Side-chain replacements in a minibinder against a lipoate–protein ligase

The target was a lipoate–protein ligase from Candidatus Woesearchaeota.

Target sequence: MMLKSIYKPDGGKLVRIEVDLLDNSINQIKICGDFFLHPEDGLEMIEANLVGIRMMERDIRMSIKQTVETKRLTLFGITPKDIAKAVMMAR

Starting binder sequence: IYDIAVEILRKLRDRPHGAEVLRFFQNVRDGKLSKDEAKAEAKRLLPLARAQAEKNGETLITPHPGPAVIMVHLLDWMIGELDAQ

Backbone model:
């Protein structure tokens, strides 16, 4: 069952989340919004690395941050914290 | 981050408004505009990019933005950066 959220941080970009949980961990996740990130396949890398992560803000934020750093992603108008907040709001 | 934005825009220079947006980002990167001039120029260019995205049928909320939407995102980002100063 897909949980959904829409979150727009003050002064930031809209984030839309669809997430499926298995035992309080992410089983599937889709992230989109009117933010931009480069290279273009970086969002799928973030989504893939979130599979298996506990549905806890810190774990999600740190997974995203690590993906951004290791895959050398550039985020325009959005932060790992913003995305993590949007995911948590889907509960 | 401006260097990355300029490189993205170089790939778009032949698209409608692409050369003008590229030149604008280069000028901001190179310190050739005041904060007020840069905000005014970004606010002038943004609706042009939005109109082009609509004309192209490009979707704003998408994991794979088209060329005009990329320009919209970068211009929005620029305004936010200038506001944070």

Every structure and binding outcome described here was computed rather than measured.

The first trial made the replacements I1F+I70F in the starting binder, which served as the baseline. I1, at the binder's N-terminus, lay against target T74 and F76, and I70, in helix 4, lay against target F36. The variant's predicted affinity came out behind the baseline's. No reliable binding arrangement emerged, so its contacts were unknown. One or both rings may have been too bulky for the space an isoleucine had filled.

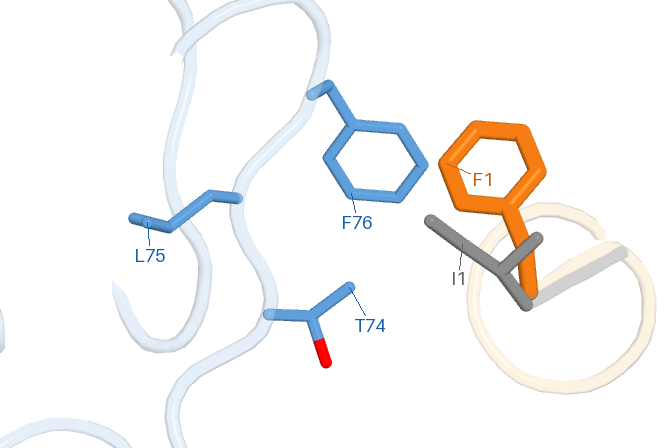
I1F laid onto the baseline's pose near target T74, L75 and F76, with the old side chain gray, the new one orange and target residues blue. Only one of the repeated predictions is pictured each time, with dashes for its possible hydrogen bonds; the text follows the consensus of the predictions, so the two can differ.

Trial 2 introduced I61A+P63A in the binder loop preceding helix 4. I61 rested on target C32 and G33, while P63 only grazed target C32, E40 and L43. Predicted binding worsened. Again the binder could not be placed with confidence. The alanines may have removed useful nonpolar surface or made the loop too flexible.

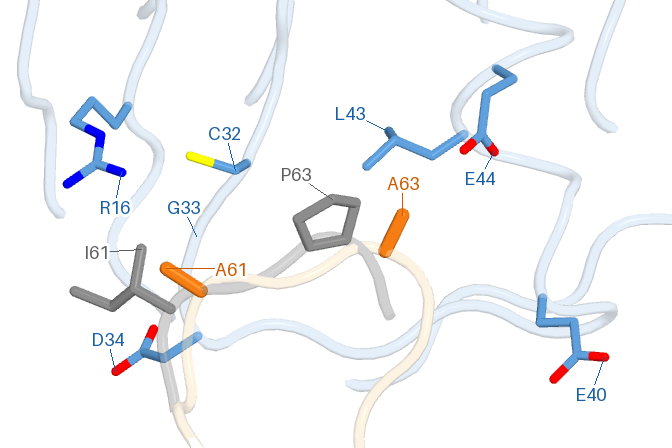
I61A+P63A laid onto the baseline's pose near target C32, G33, E40 and L43.

In trial 3, I8S+L74I altered two residues facing an aromatic patch on the target's strands. I8, in helix 1, touched target F36, H38 and F76, and L74, in helix 4, touched F36 and F76. The computed outcome was flat, and the baseline stayed. Both new residues kept F36 but lost F76. S8 formed a hydrogen bond to H38 and binder I4 picked up H38 and F76, which may have offset the losses.

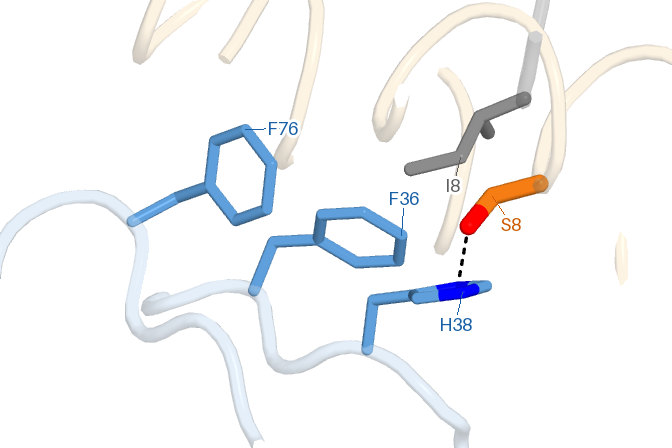
I8S beside target F36, H38 and F76.

Trial 4 combined P63R+D76E. The loop proline had little contact with the target, whereas D76, in helix 4, formed a salt bridge with target K13. The binder's modelled hold tightened, and the variant became the baseline. R63 formed salt bridges with E44 and E47 on a target helix, donated a hydrogen bond to the backbone of I31 and lay along C32 and L43. E76 kept the bridge to K13. Arginine plausibly suited this acidic site despite the like charge of target K30 nearby, although the trial did not separate the two replacements.

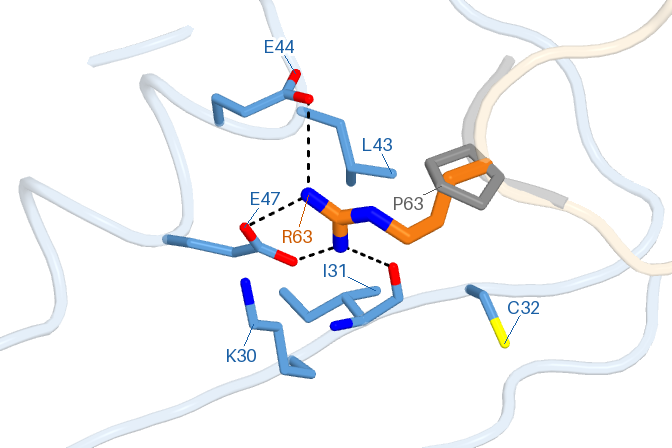
P63R among target K30, I31, C32, L43, E44 and E47.

Trial 5 added A5I+V69K. A5, in helix 1, touched target F76, and V69, in helix 4, had no lasting target contact. Predicted affinity stood above that of the baseline, and both replacements were carried forward. I5 offered F76 a larger nonpolar surface, and K69 formed a salt bridge with D34 in a target loop. Either could have outweighed the accompanying losses, which included a backbone hydrogen bond between binder T62 and target G33.

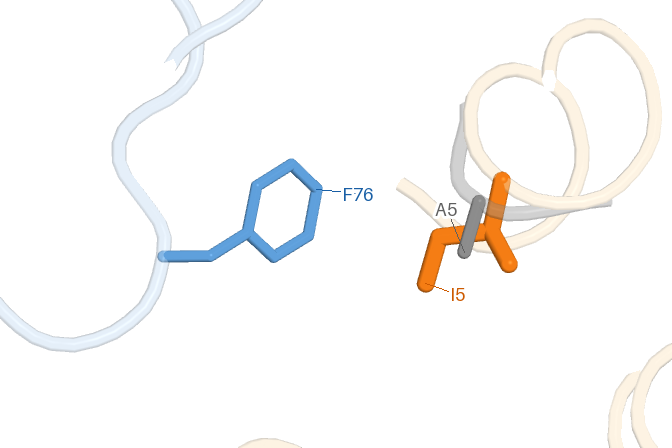
A5I next to target F76.

Trial 6 tested I5W+P65V, where I5 met target F76 and the loop residue P65 met target F36. The pair appeared strongly unfavorable to predicted binding. The model offered no dependable complex. Tryptophan may have overfilled the space beside F76, or the loop may have needed the proline's rigidity.

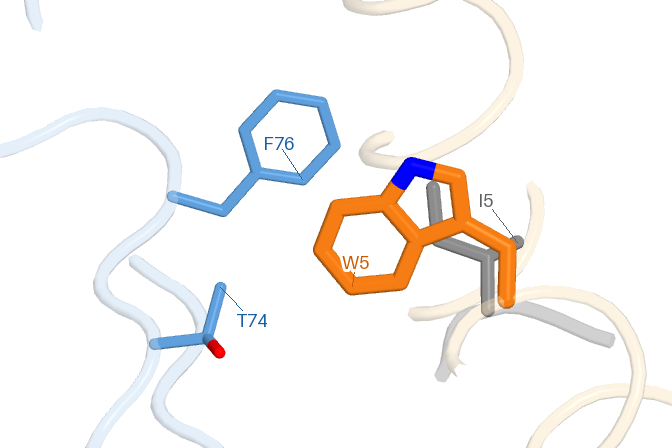
I5W near target T74 and F76.

Trial 7 made the single replacement R63Y, removing the arginine that bridged to target E44 and E47 and bonded to the I31 backbone. The variant fell behind the baseline in computed affinity. Y63 lay against L43, E44 and E47 and hydrogen-bonded to E47, but the salt bridges and the bond to I31 were gone. Filling this site with a large neutral side chain was apparently no substitute for arginine's charge and hydrogen-bond donors.

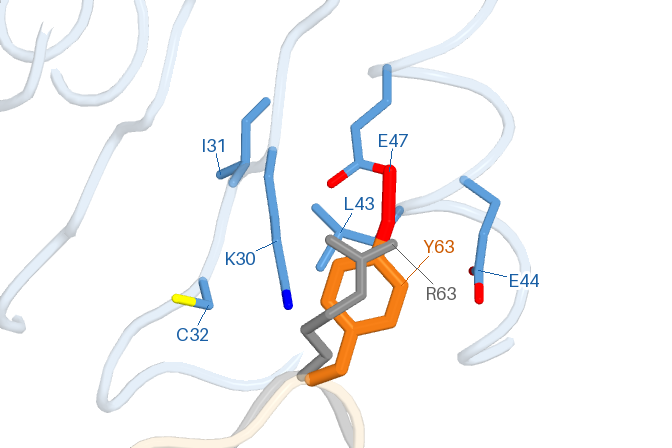
R63Y among target I31, L43, E44 and E47.

Trial 8 brought in I8H+E76D. In the baseline, I8 touched target F36 and H38, and E76 both lay against K13 and paired with its charge. Binding was predicted to worsen. H8 kept F36 but exchanged H38 for E40, the shorter D76 retained only the salt bridge, and binder R63 lost its bond to target I31. A polar ring may have fitted the aromatic patch less well, though the shortened acid could also have contributed.

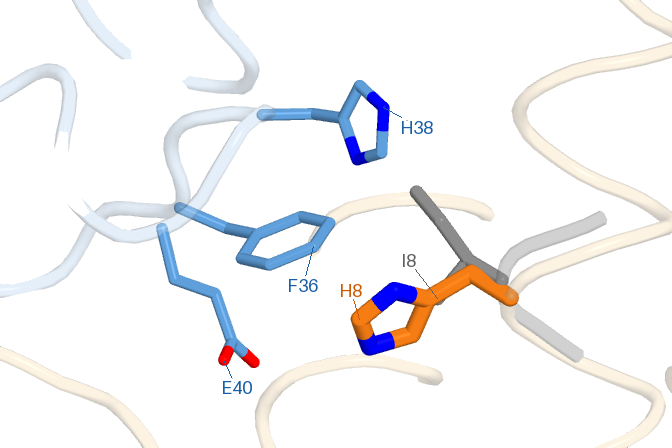
I8H beside target F36, H38 and E40.

Trial 9 paired H64K+I70W. H64, in the binder loop, hydrogen-bonded to target E44 and the backbone of E40, while I70 sat on F36. The computed outcome was sharply negative. No trustworthy pose was obtained. As in trial 1, an aromatic residue at position 70 accompanied a loss, which suggested limited room, but neither trial tested that position alone.

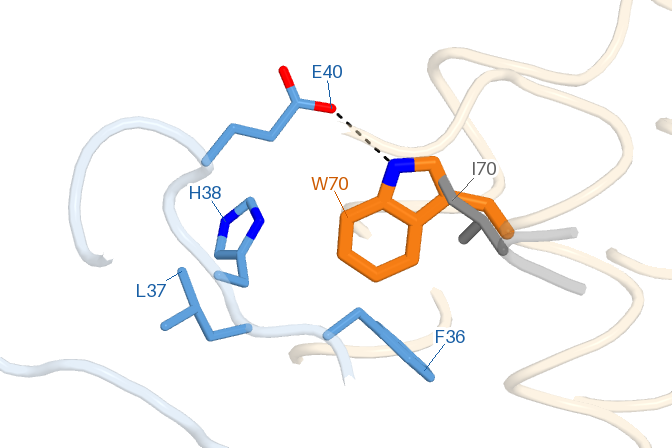
I70W near target F36, L37, H38 and E40.

Trial 10 used I8V+E76Q, changing the isoleucine on target F36 and H38 and the glutamate paired with target K13. The predicted hold was essentially unchanged, so neither replacement was adopted. V8 kept both aromatic neighbors, while the neutral Q76 made a hydrogen bond to K13 in place of the salt bridge. Elsewhere, binder I4 reached target H38, I61 reached R16, and T62 regained its backbone bond with G33. Gains and losses may have cancelled.

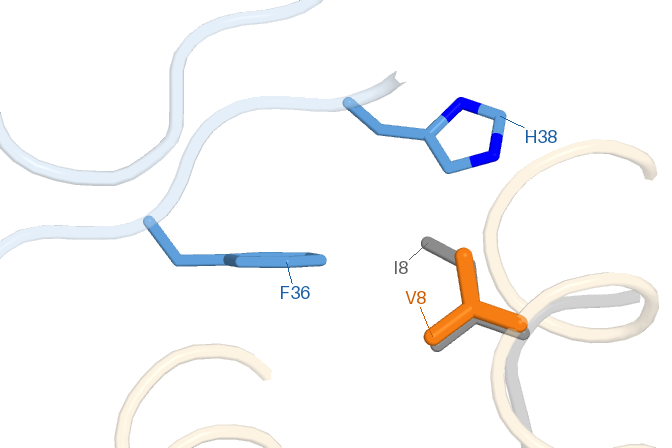
I8V, from the paired variant, beside target F36 and H38.

Trial 11 applied I8V alone to the same site on target F36 and H38. Modelled affinity rose above that of the baseline, which this variant replaced. V8 kept both contacts, and the same gains appeared at binder I4, I61 and T62. A slightly smaller, still nonpolar side chain probably let its neighbors settle closer to the target. The comparison with trial 10 also implied that neutralizing E76 had carried a cost.

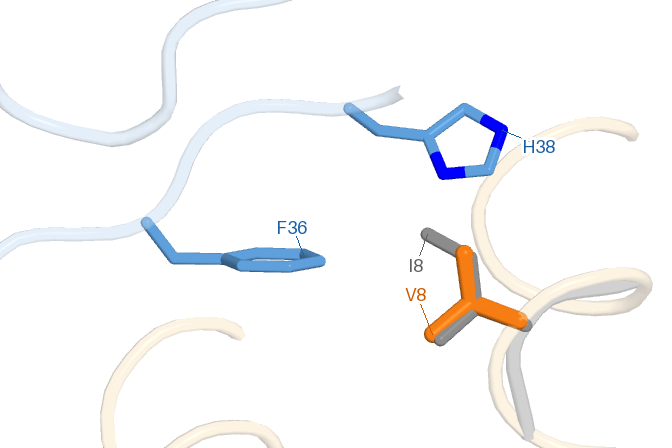
I8V, as a single replacement, beside target F36 and H38.

In trial 12, I1T+E76P changed the terminal residue lying on target T74 and F76 and the glutamate bridged to K13. The combination seemed highly unfavorable to binding in the prediction. T1 retained only F76, P76 made no stable target contact, and binder H73 also lost hold of K13. Proline lacks both a charge and a backbone amide hydrogen, so it may have disturbed helix 4 as well as removing the bridge.

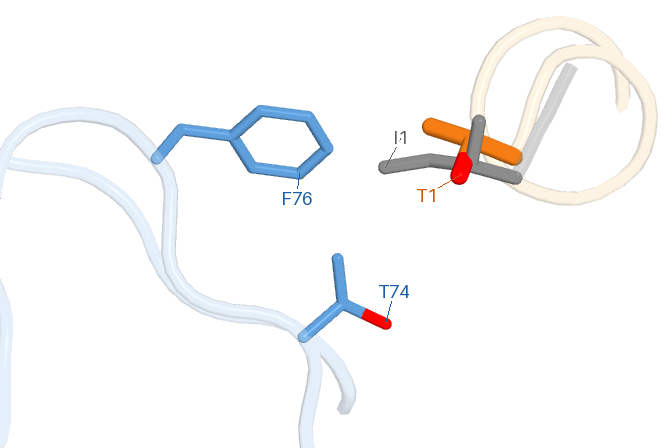
I1T near target T74 and F76.

Trial 13 examined I1S alone, again replacing the isoleucine on target T74 and F76. Its predicted affinity came out about even with that of the baseline, which was retained. S1 had no persistent contact with the target. The terminal contacts therefore seemed dispensable, pointing to E76P as the likelier cause of the loss in trial 12.

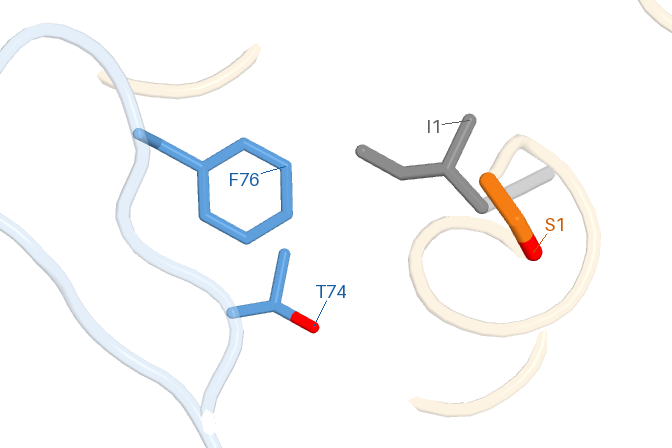
I1S near target T74 and F76.

Trial 14 made K39M+K43E in binder helix 3, where neither lysine had a steady target contact. Computed binding improved, and the variant became the baseline. Neither new residue engaged the target, so the contacts did not explain the gain. An effect on the binder's own fold or net charge was possible.

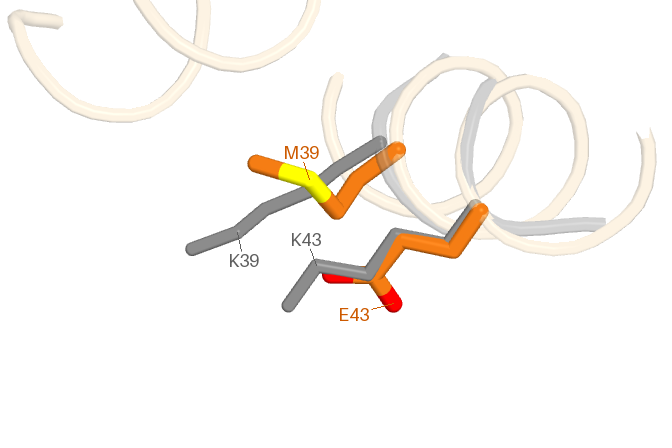
K39M+K43E, with no target residue close enough to be drawn.

Trial 15 returned to the binder loop with L60E+T62R. L60 lay against target D34, and T62 shared a backbone hydrogen bond with G33. The computed outcome was strongly negative. E60 lost contact with the target, R62 merely brushed C32 and G33 without the backbone bond, and binder I61 and H73 lost R16 and K13, respectively. Repulsion between E60 and D34, or poor accommodation of the long arginine, could have displaced the loop.

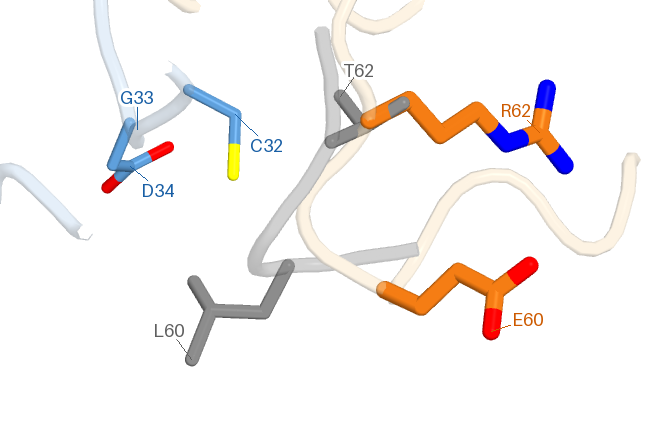
L60E+T62R near target C32, G33 and D34.

Trial 16 tested I5V+R63K. I5 rested on target F76, and R63 engaged I31, L43, E44 and E47. The predicted hold loosened greatly. V5 scarcely reached F76, and K63 kept I31, L43 and the bridge to E47 but lost the bridge to E44. Lysine's single amino group probably could not span both glutamates as arginine's broad guanidinium had, although the shorter residue at position 5 may have shared responsibility.

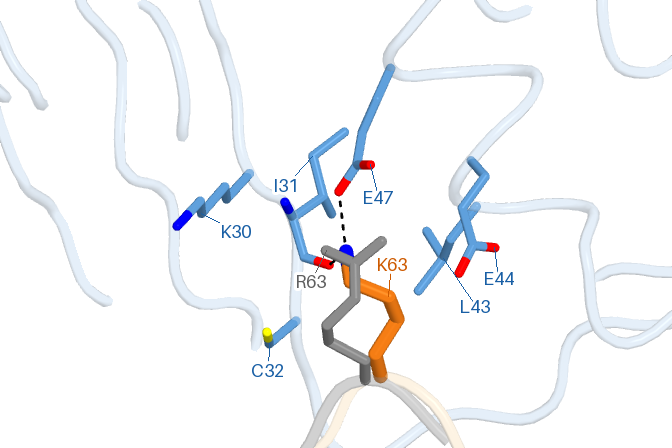
R63K among target I31, C32, L43, E44 and E47.

Trial 17 shortened two leucines with L60V+L74A. L60 touched target D34, and L74 touched F36 and F76. Predicted affinity stood below that of the baseline. V60 still reached D34, but A74 met neither ring, and binder H73 lost its contacts with K13. A gap left against the aromatic patch was a plausible cause.

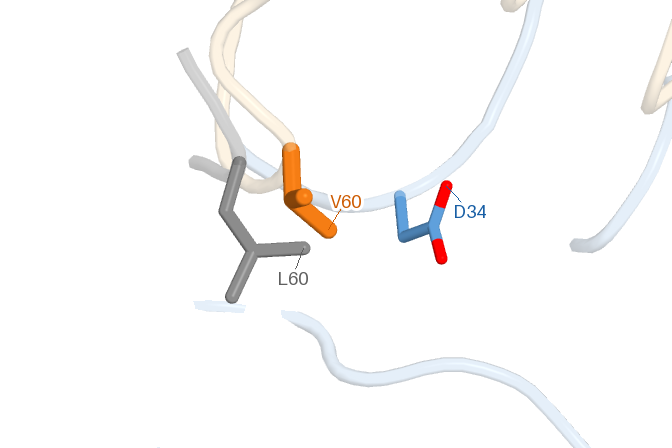
L60V next to target D34.

Trial 18 introduced K69Y+L74W in helix 4, replacing the lysine paired with target D34 and the leucine on F36 and F76. In the model, the pair proved very unfavorable to binding. Y69 made no lasting contact. W74 still touched both rings, but binder I5 lost F76, I1 lost T74 and R63 lost its bond to I31. The tryptophan may have crowded its neighbors, adding to the loss of the salt bridge.

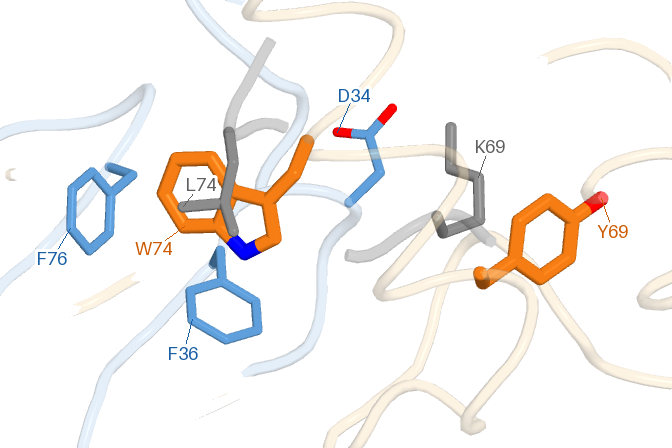
K69Y+L74W near target D34, F36 and F76.

The best design was the baseline established in trial 14, carrying A5I+I8V+K39M+K43E+P63R+V69K+D76E. It was predicted to bind far better than the starting binder, with a confidently modelled interface.

Final binder sequence: IYDIIVEVLRKLRDRPHGAEVLRFFQNVRDGKLSKDEAMAEAERLLPLARAQAEKNGETLITRHPGPAKIMVHLLEWMIGELDAQ

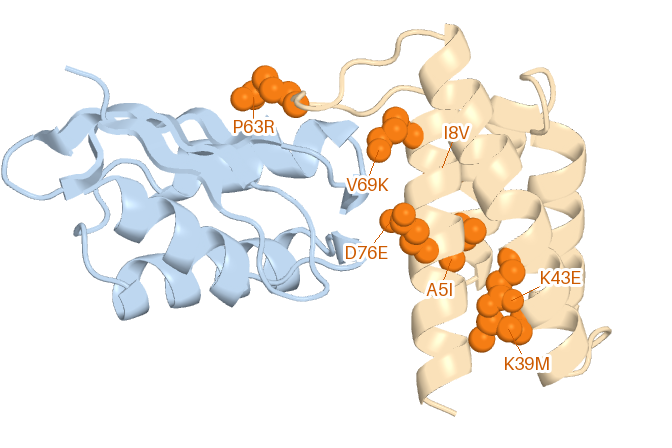
The final complex, with the target pale blue, the binder pale orange and side chains that differ from the start shown as orange spheres.

Against this target, the predictions favored nonpolar cover for the patch formed by F36, H38 and F76. The binder supplied isoleucine at positions 5 and 70, valine at 8 and leucine at 74, supported by I4, P65 and W77, while position 1 mattered little. Around the patch, they favored complementary charges: arginine at 63 for target E44 and E47, lysine at 69 for D34, and glutamate at 76 for K13. The binder loop also held on through L60, I61, the T62 backbone and H64, while H73 hydrogen-bonded to target K13 and D34.

The predictions disfavored tyrosine at 63, and also variants with aromatic residues at 5, 70 or 74, alanine at 61 or 74, lysine at 63, an acid facing target D34, or proline in helix 4. Apart from the tyrosine, these were tested only in pairs, so each is a caution rather than an isolated effect.